# Substitutions in a helical minibinder against a BlaI/MecI/CopY regulator

The surface this binder covers is mostly helical, with aromatic and aliphatic side chains interspersed with a few charged ones. It belongs to a BlaI/MecI/CopY family transcriptional regulator from Peptostreptococcus. The binder has 70 residues in three helices.

Target sequence: MRGLLTKLSDREEDVMSILWNTDKSLTATEIFHCNEEISKNTIQVVLRNLLKKEYIKVSDVVYSGTTLSRSYTYLITAEEYAADQLQALKNSTFSFSHTAFYEYMKKYGNQDILDGIKKNA

Starting binder: SPSRRERLILLAMAAYLFYEIFEEKGEEEKAEEFGEILAEMVKMIRSGGRYTEEDVKEVQEALRELVKKA

Here is the predicted structure of the unmutated complex.
């Protein structure tokens, strides 16, 4: 498992969510059209920061209309980010204990999920 | 008494355990399925409680379905 990932701002997460929901690279203009609530100027700043944080890479240089533009794709998957976020929440919000986990999962009606863990462990 | 948030965190931990199990076995498609539901639950947790009891039940049932398929 990689160590803790560099934290993202809310806008950085918004742009990553757009990239994670597609199976191809996107230009800044294409990202803007996925969520026009974020200005294109802000998207460019966010993309520069995501490059620096190594969450994304430039995949190609493509035409966006009549202008050449960089296209971007993720380096960190949504799954990797989620696992890192859960670890950070566990460290900051409560102690995790195997006994407490199993006890509460049973108590809240999740025995079937626990049985699945044992089956696949 | 267990809050909605506490129950959601427990479900997220379960999804994380499945993700780790299948990653270690090299079963990437299964790991991805559990990772995707984990990502959704983390977004809910980070929203500061802007989710309902029905939202928690929906991800719980989605997790149960994945576990049945596994």
């Amino acid at each position: 498992m990689r160590g803790l990932l560099t934290k993202l701002s809310d806008r950085e997460e918004d742009v990553m969510s757009i990239l994670w929901n597609t199976d191809k690279s996107l230009t800044a203009t294409e990202i803007f059209h996925c969520n026009e609530e974020i200005s294109k100027n802000t998207i460019q700043v966010v993309l520069r920061n995501l490059l620096k944080k190594e969450y994304i890479k430039v995949s190609d240089v493509v035409y966006s209309g009549t202008t050449l533009s960089r296209s971007y794709t993720y380096l960190i998957t949504a799954e990797e980010y989620a696992a890192d976020q859960l670890q950070a929440l566990k460290n900051s919000t409560f102690s995790f204990s195997h006994t407490a986990f199993y006890e509460y999962m049973k108590k809240y009606g999740n025995q079937d999920i626990l049985d699945g863990i044992k089956k696949n462990a | 008494s267990p809050s909605r948030r506490e129950r959601l965190i427990l479900l997220a931990m379960a999804a994380y355990l499945f993700y780790e199990i299948f990653e270690e076995k090299g079963e990437e498609e299964k790991a991805e399925e559990f990772g995707e539901i984990l990502a959704e639950m983390v977004k809910m947790i980070r929203s500061g409680g802007r989710y309902t009891e029905e939202d928690v039940k929906e991800v719980q049932e989605a997790l149960r379905e994945l576990v049945k398929k596994a």

Every structure and binding effect here is computed, not measured. Each trial modifies the best design so far, the incumbent, and is compared with it. Substitutions are always in the binder.

## Trial 1: p.Ala14Trp

Ala14 in helix 1 becomes tryptophan. The starting design has no reliable placement on the target, so the alanine's partners are unknown. The substitution is predicted to be damaging and is dropped. The variant's placement is also uncertain, leaving no contacts to explain the result.

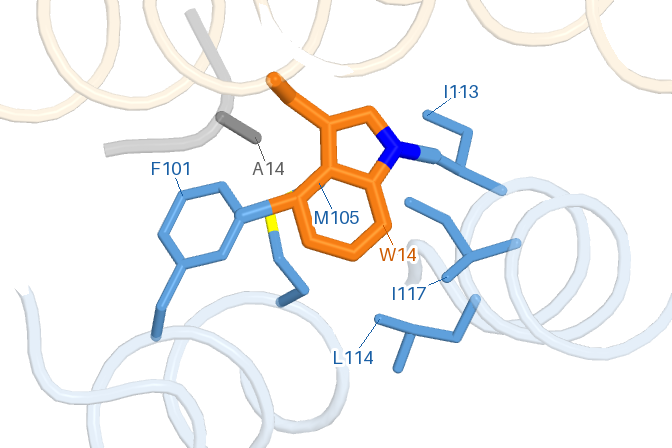
p.Ala14Trp, with the old side chain gray, the new one orange, and target residues including Phe101, Met105 and Ile117 blue. These views use one predicted model apiece and draw its polar contacts as dashes; the discussion ignores those that don't recur across predictions.

## Trial 2: p.Ala14His

The same alanine now becomes histidine, smaller and more polar than tryptophan. Predicted affinity falls, and Ala14 stays. The binding mode remains unresolved, although two unfavorable rings suggest that this position has little room.

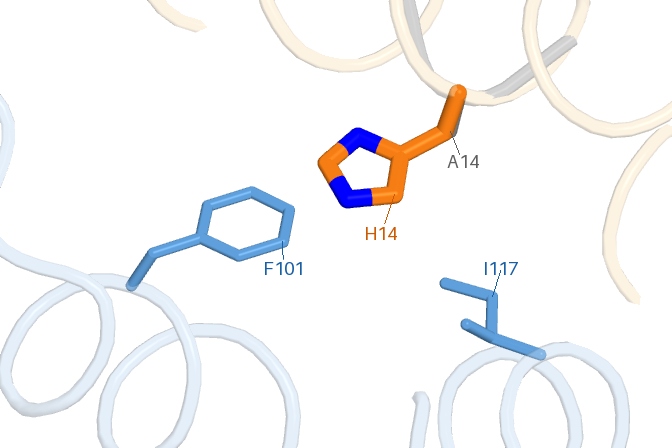
p.Ala14His near target Phe101 and Ile117, with the old binder laid onto the new pose.

## Trial 3: p.Gly35Leu

Leucine replaces Gly35 in helix 2, which likewise has no assignable partners. The change is predicted to be tolerated, without a gain, and is not kept. Leucine generally favors helices more than glycine does, but the binder still finds no definite position.

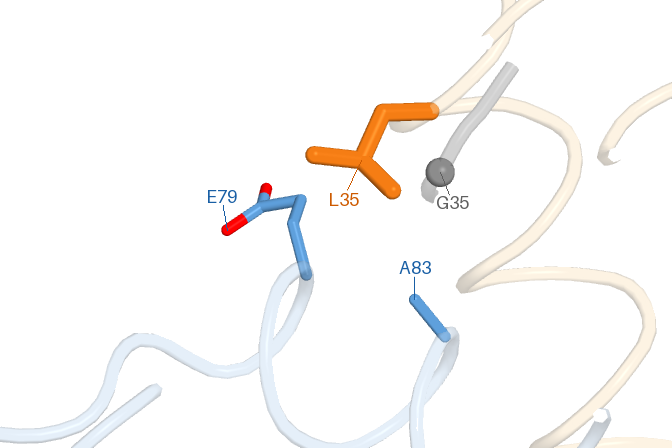
p.Gly35Leu beside target Glu79 and Ala83.

## Trial 4: p.Tyr16Leu

Tyr16 in helix 1, its contacts also undefined, becomes leucine. This is predicted to strengthen binding and gives a new incumbent. The binder now has a credible placement, with Leu16 against target Ala83 and Leu86. A compact aliphatic group probably suits this nonpolar patch better than a long, hydroxyl-tipped ring.

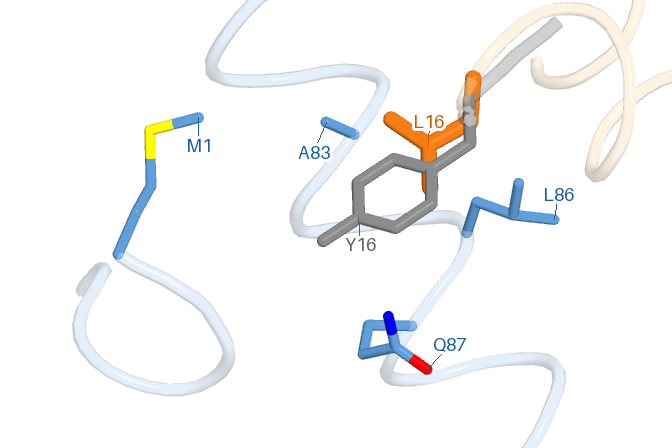
p.Tyr16Leu with target Ala83, Leu86 and Gln87.

## Trial 5: p.Phe18Trp

Phe18 in helix 1 rests on target Gly116 and Ile117, and is exchanged for tryptophan. The substitution is predicted to destabilize the complex, so Phe18 remains. The variant cannot be placed reliably. Glycine can offer a shallow seat for a ring, and the larger indole may overfill it.

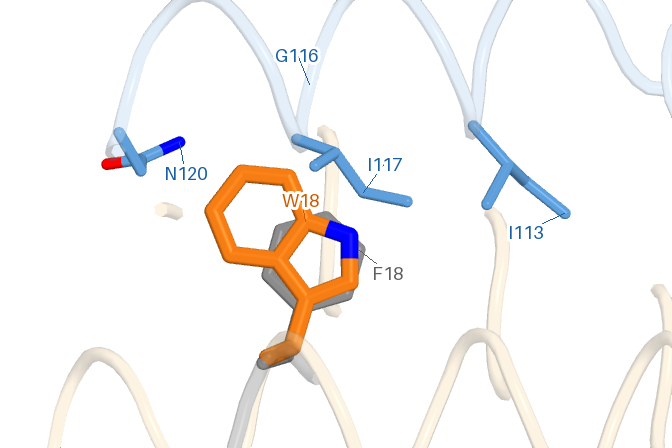
p.Phe18Trp near target Gly116 and Ile117, with the variant laid onto the earlier design's pose.

## Trial 6: p.Leu10Phe

Phenylalanine replaces Leu10, a helix 1 residue nestled among target Phe96, Phe101, Tyr104 and Met105. Binding is predicted to weaken, and leucine is retained. The defined binding mode disappears. Despite its aromatic lining, this pocket may be the wrong shape for a rigid ring.

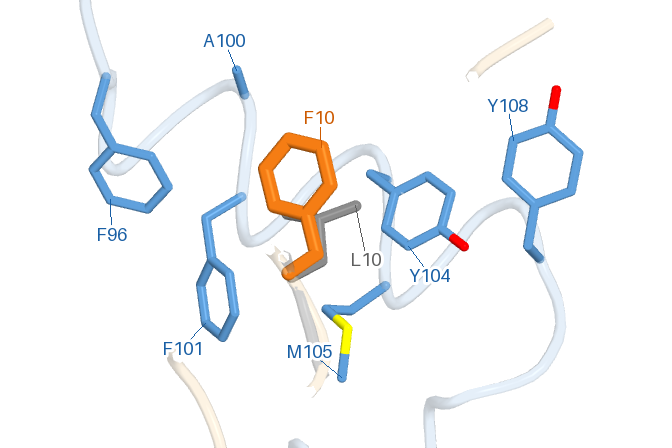
p.Leu10Phe among target Phe96, Phe101, Tyr104 and Met105.

## Trial 7: p.Leu63Tyr

In helix 3, Leu63 lies against target Ile113. With tyrosine there, predicted affinity drops and the incumbent stands. The docking becomes uncertain, possibly because the bulkier, more polar side chain cannot reproduce a close aliphatic contact.

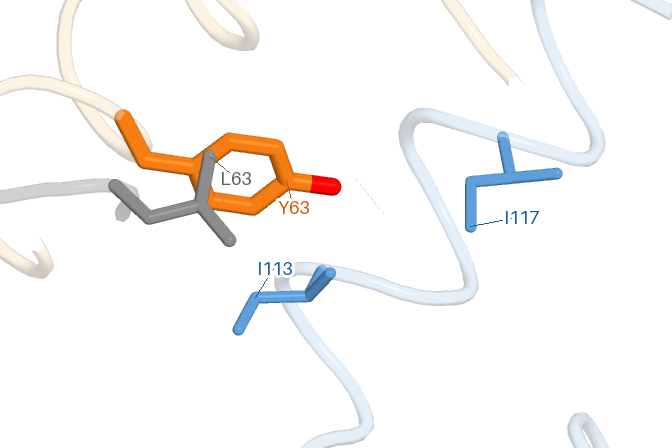
p.Leu63Tyr facing target Ile113 and Ile117.

## Trial 8: p.Ile9Phe

Ile9 in helix 1, which only grazes target Lys90 and Thr93, becomes phenylalanine. The substitution is predicted to be advantageous and is carried forward. Phe9 reaches target Phe94, while binder Met13 and Val42 both gain contact with target Leu86. The ring plausibly fills space that isoleucine leaves open and helps seat the neighboring surface.

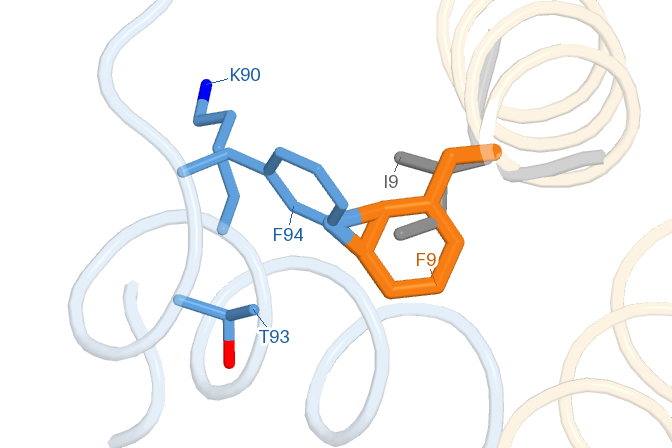
p.Ile9Phe with target Lys90, Thr93 and Phe94.

## Trial 9: p.Arg64Met

Arg64 in helix 3 forms a salt bridge with target Asp112, hydrogen-bonds to the backbone of target Gly109, and lies along Asp112 and Ile113. Replacing it with methionine is predicted to be severely damaging, so arginine stays. No dependable placement survives. Methionine offers a long nonpolar chain but neither charge nor a hydrogen-bond donor, which suggests that the polar interactions anchor this helix.

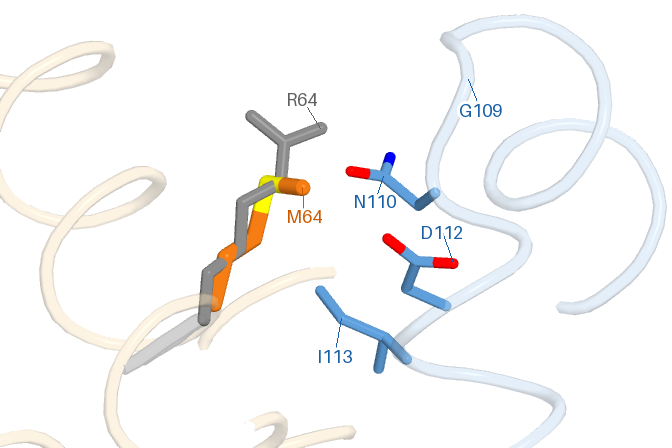
p.Arg64Met beside target Gly109, Asp112 and Ile113.

## Trial 10: p.Leu38Met

Methionine replaces Leu38 in helix 2, which touches target Ala82, Ala83 and Leu86. Predicted affinity rises, making this the incumbent. Met38 keeps those partners and adds target Glu79, probably because an unbranched chain reaches farther along the helix. Elsewhere, binder Arg5 gains contact with target Phe94, and binder Met13 loses target Lys90.

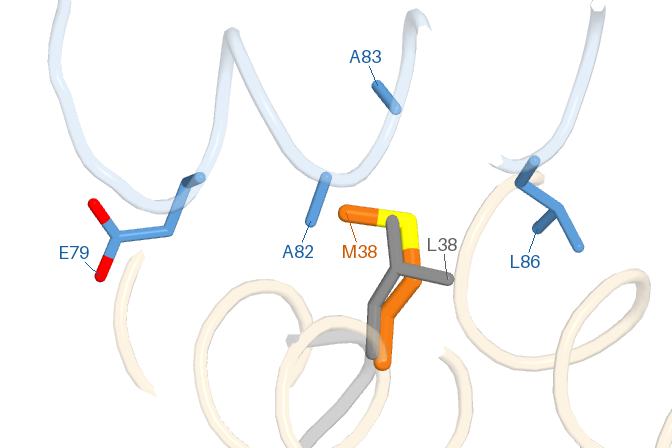
p.Leu38Met with target Glu79, Ala82, Ala83 and Leu86.

## Trial 11: p.Arg5Glu

Arg5 in helix 1 leans on target Phe94, and glutamate reverses its charge. Predicted binding is essentially unchanged, and Arg5 is kept. Glu5 has no steady partner, binder Met13 regains target Lys90, and binder Ile45 loses target Leu89. Either these shifts cancel or the arginine contact contributes little.

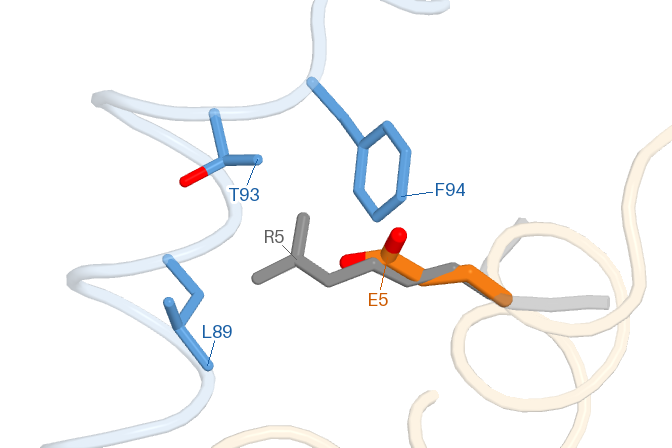
p.Arg5Glu near target Leu89, Thr93 and Phe94.

## Trial 12: p.Leu11Tyr

Leu11 in helix 1 lightly brushes target Met105, Asn110 and Ile113. Tyrosine in its place is predicted to weaken binding and is discarded. Tyr11 only skims Asn110, binder Arg5 leaves target Phe94, and the salt bridge from binder Glu20 to target Arg2 is lost. The ring may shift the helix instead of filling the gap.

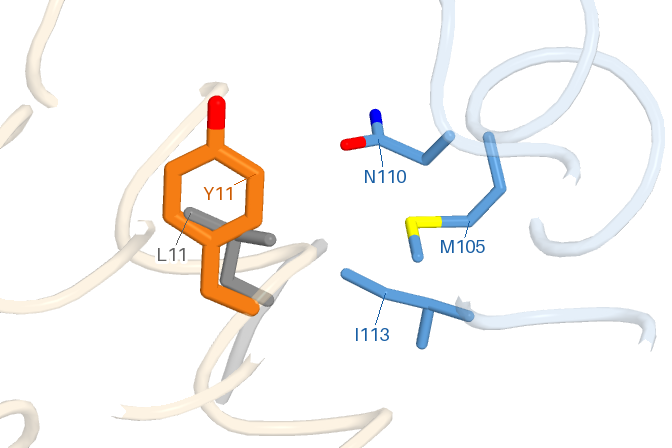
p.Leu11Tyr beside target Met105, Asn110 and Ile113.

## Trial 13: p.Leu17Met

Leu17 in helix 1, in contact with target Phe101, becomes methionine. The exchange is predicted to be neutral, so the incumbent holds. Met17 spans target Phe101 and Ile117, but the cost of ordering a flexible chain may offset the added contact.

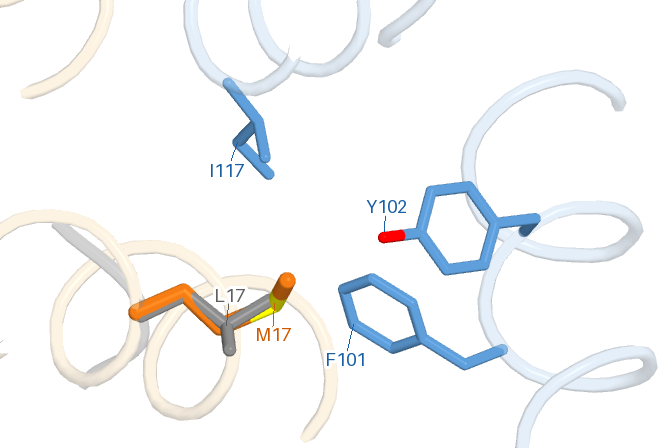
p.Leu17Met with target Phe101, Tyr102 and Ile117.

## Trial 14: p.Met38Tyr

Tyrosine replaces Met38, which stretches from helix 2 across target Glu79, Ala82, Ala83 and Leu86. Predicted affinity falls sharply, and methionine stays. The variant has no settled binding mode. Since both leucine and methionine fit here, the helices probably approach too closely to admit a broad, rigid ring.

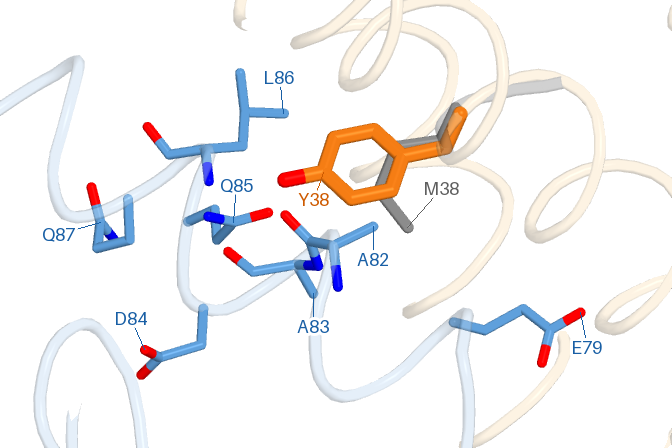
p.Met38Tyr near target Glu79, Ala82, Ala83 and Leu86, with the variant laid onto the earlier design's pose.

## Trial 15: p.Gln60Arg

Gln60 in helix 3 hydrogen-bonds to target Asn110. Arginine here is predicted to be tolerated, though without benefit, and is not adopted. Arg60 makes only glancing contact with target Tyr108 and Asn110. The original hydrogen bond seems dispensable, perhaps because water can replace it.

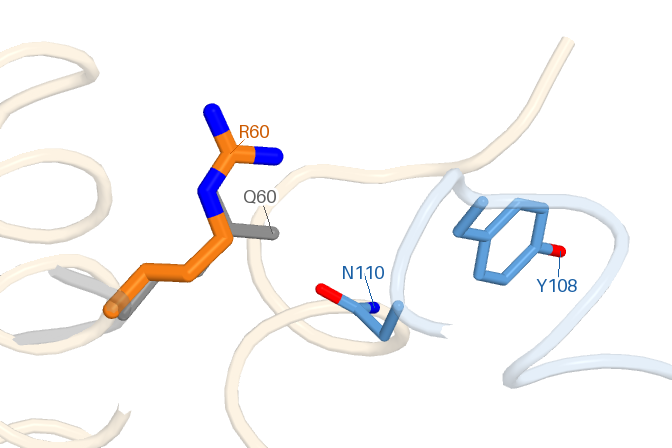
p.Gln60Arg beside target Tyr108 and Asn110.

## Trial 16: p.Phe9Leu

Phe9 in helix 1 now sits among target Leu86, Leu89, Lys90, Phe94 and Phe96. Changing it to leucine is predicted to destabilize the complex, so the ring remains. Leu9 retains only Phe96, and binder Glu20 loses its salt bridge to target Arg2, although binder Met13 picks up target Lys90. Like isoleucine, leucine appears too small for this site.

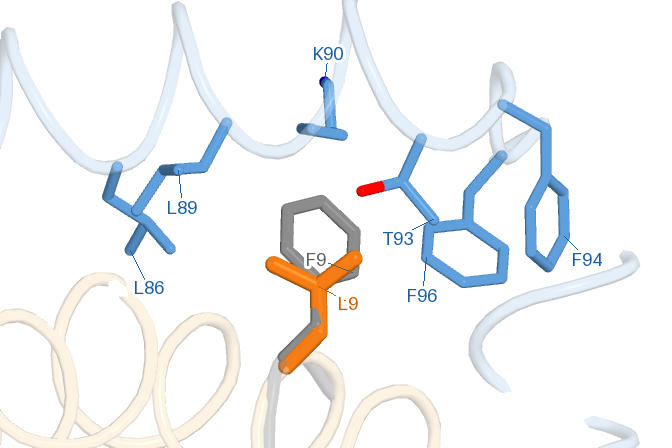
p.Phe9Leu among target Leu86, Leu89, Lys90, Phe94 and Phe96.

## Trial 17: p.Arg4Leu, p.Leu17Met, p.Ala39Val and p.Lys68Arg

Four substitutions arrive together. Arg4 in helix 1 and Lys68 in helix 3, neither with a lasting target contact, become leucine and arginine respectively. Leu17, against target Phe101, becomes methionine, and Ala39 in helix 2, just reaching target Ala82, becomes valine. The combination is predicted to stabilize the complex, and all four enter the incumbent.

Val39 meets target Ala78, Glu79 and Ala82, Met17 adds target Ile117, and Leu4 and Arg68 have no steady partners. Binder Glu6 gains a hydrogen bond to target Tyr108, and binder Glu36 no longer sits near the like-charged target Glu79. Fuller packing by Val39 is a plausible contributor, given that Met17 alone is neutral, but no substitution can be credited individually.

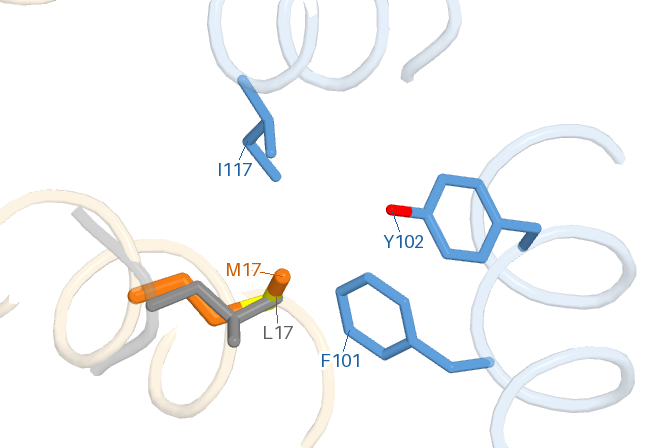
p.Leu17Met, one of the four substitutions, with target Phe101, Tyr102 and Ile117.

## Trial 18: p.Arg46Lys

Lysine replaces Arg46 in helix 2, which pairs with target Glu13 and rests against target Gln85. Predicted affinity holds about level, and Arg46 stays. Lys46 preserves the salt bridge and the packing and adds a hydrogen bond to Gln85, suggesting that either long cation serves.

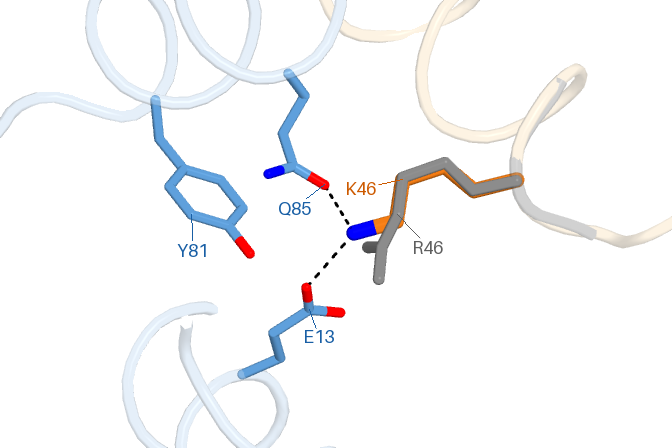
p.Arg46Lys with target Glu13, Tyr81 and Gln85.

## Trial 19: p.Leu63Lys

Leu63 in helix 3, still against target Ile113, becomes lysine. This is predicted to be damaging and is not kept. Lys63 has no stable partner. Binder Phe18 gains Ile113, but binder Glu6 loses its hydrogen bond to target Tyr108, binder Arg7 its packing there, and binder Gln60 its hydrogen bond to target Asn110. Together with the tyrosine result, this points to a preference for a compact nonpolar side chain.

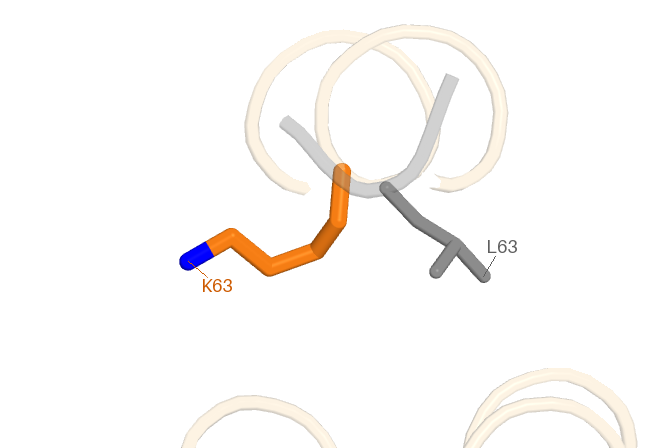
p.Leu63Lys, with the old binder laid onto the new pose and no target residue close enough to draw.

## The resulting design

The best design comes from trial 17 and carries p.Arg4Leu, p.Ile9Phe, p.Tyr16Leu, p.Leu17Met, p.Leu38Met, p.Ala39Val and p.Lys68Arg. It is predicted to bind far better than the start, through a confidently modelled interface.

Final binder: SPSLRERLFLLAMAALMFYEIFEEKGEEEKAEEFGEIMVEMVKMIRSGGRYTEEDVKEVQEALRELVRKA

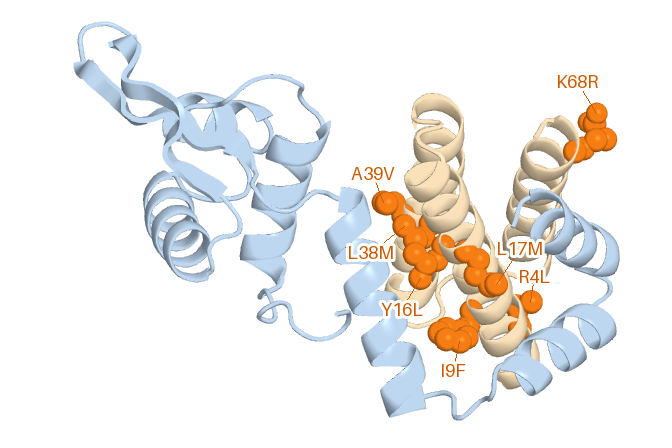
The final complex, with the target pale blue, the binder pale orange and side chains that differ from the start as orange spheres.

## What this target wants from a binder

The predictions favor a hydrophobic face on helix 1, with each side chain sized to its site. Binder position 9 does best with phenylalanine, which reaches target Leu86, Leu89, Phe94 and Phe96. Leucine is preferred at position 10, in the pocket around target Phe101, Tyr104 and Met105, and at position 16, over target Ala83 and Leu86. Position 17 accepts leucine or methionine, while phenylalanine at 18 covers target Gly116 and Ile117.

On helix 2, the predictions favor flexible methionine at 38 along the target helix bearing Glu79. Valine at 39 fits alongside, though its support comes only from a combined trial. Either arginine or lysine at 46 can pair with target Glu13. On helix 3, the favored residues are leucine at 63 against target Ile113 and arginine at 64, engaging target Asp112 and the Gly109 backbone. Binder positions 5 and 60 look more permissive.

The largest predicted penalties come from tyrosine at 38 and from replacing Arg64 with methionine. The predictions also argue against the rings tried at 10, 11, 14 and 63, a larger ring at 18, a smaller side chain at 9, and lysine at 63. Across this largely nonpolar surface, fit appears to matter more than added bulk.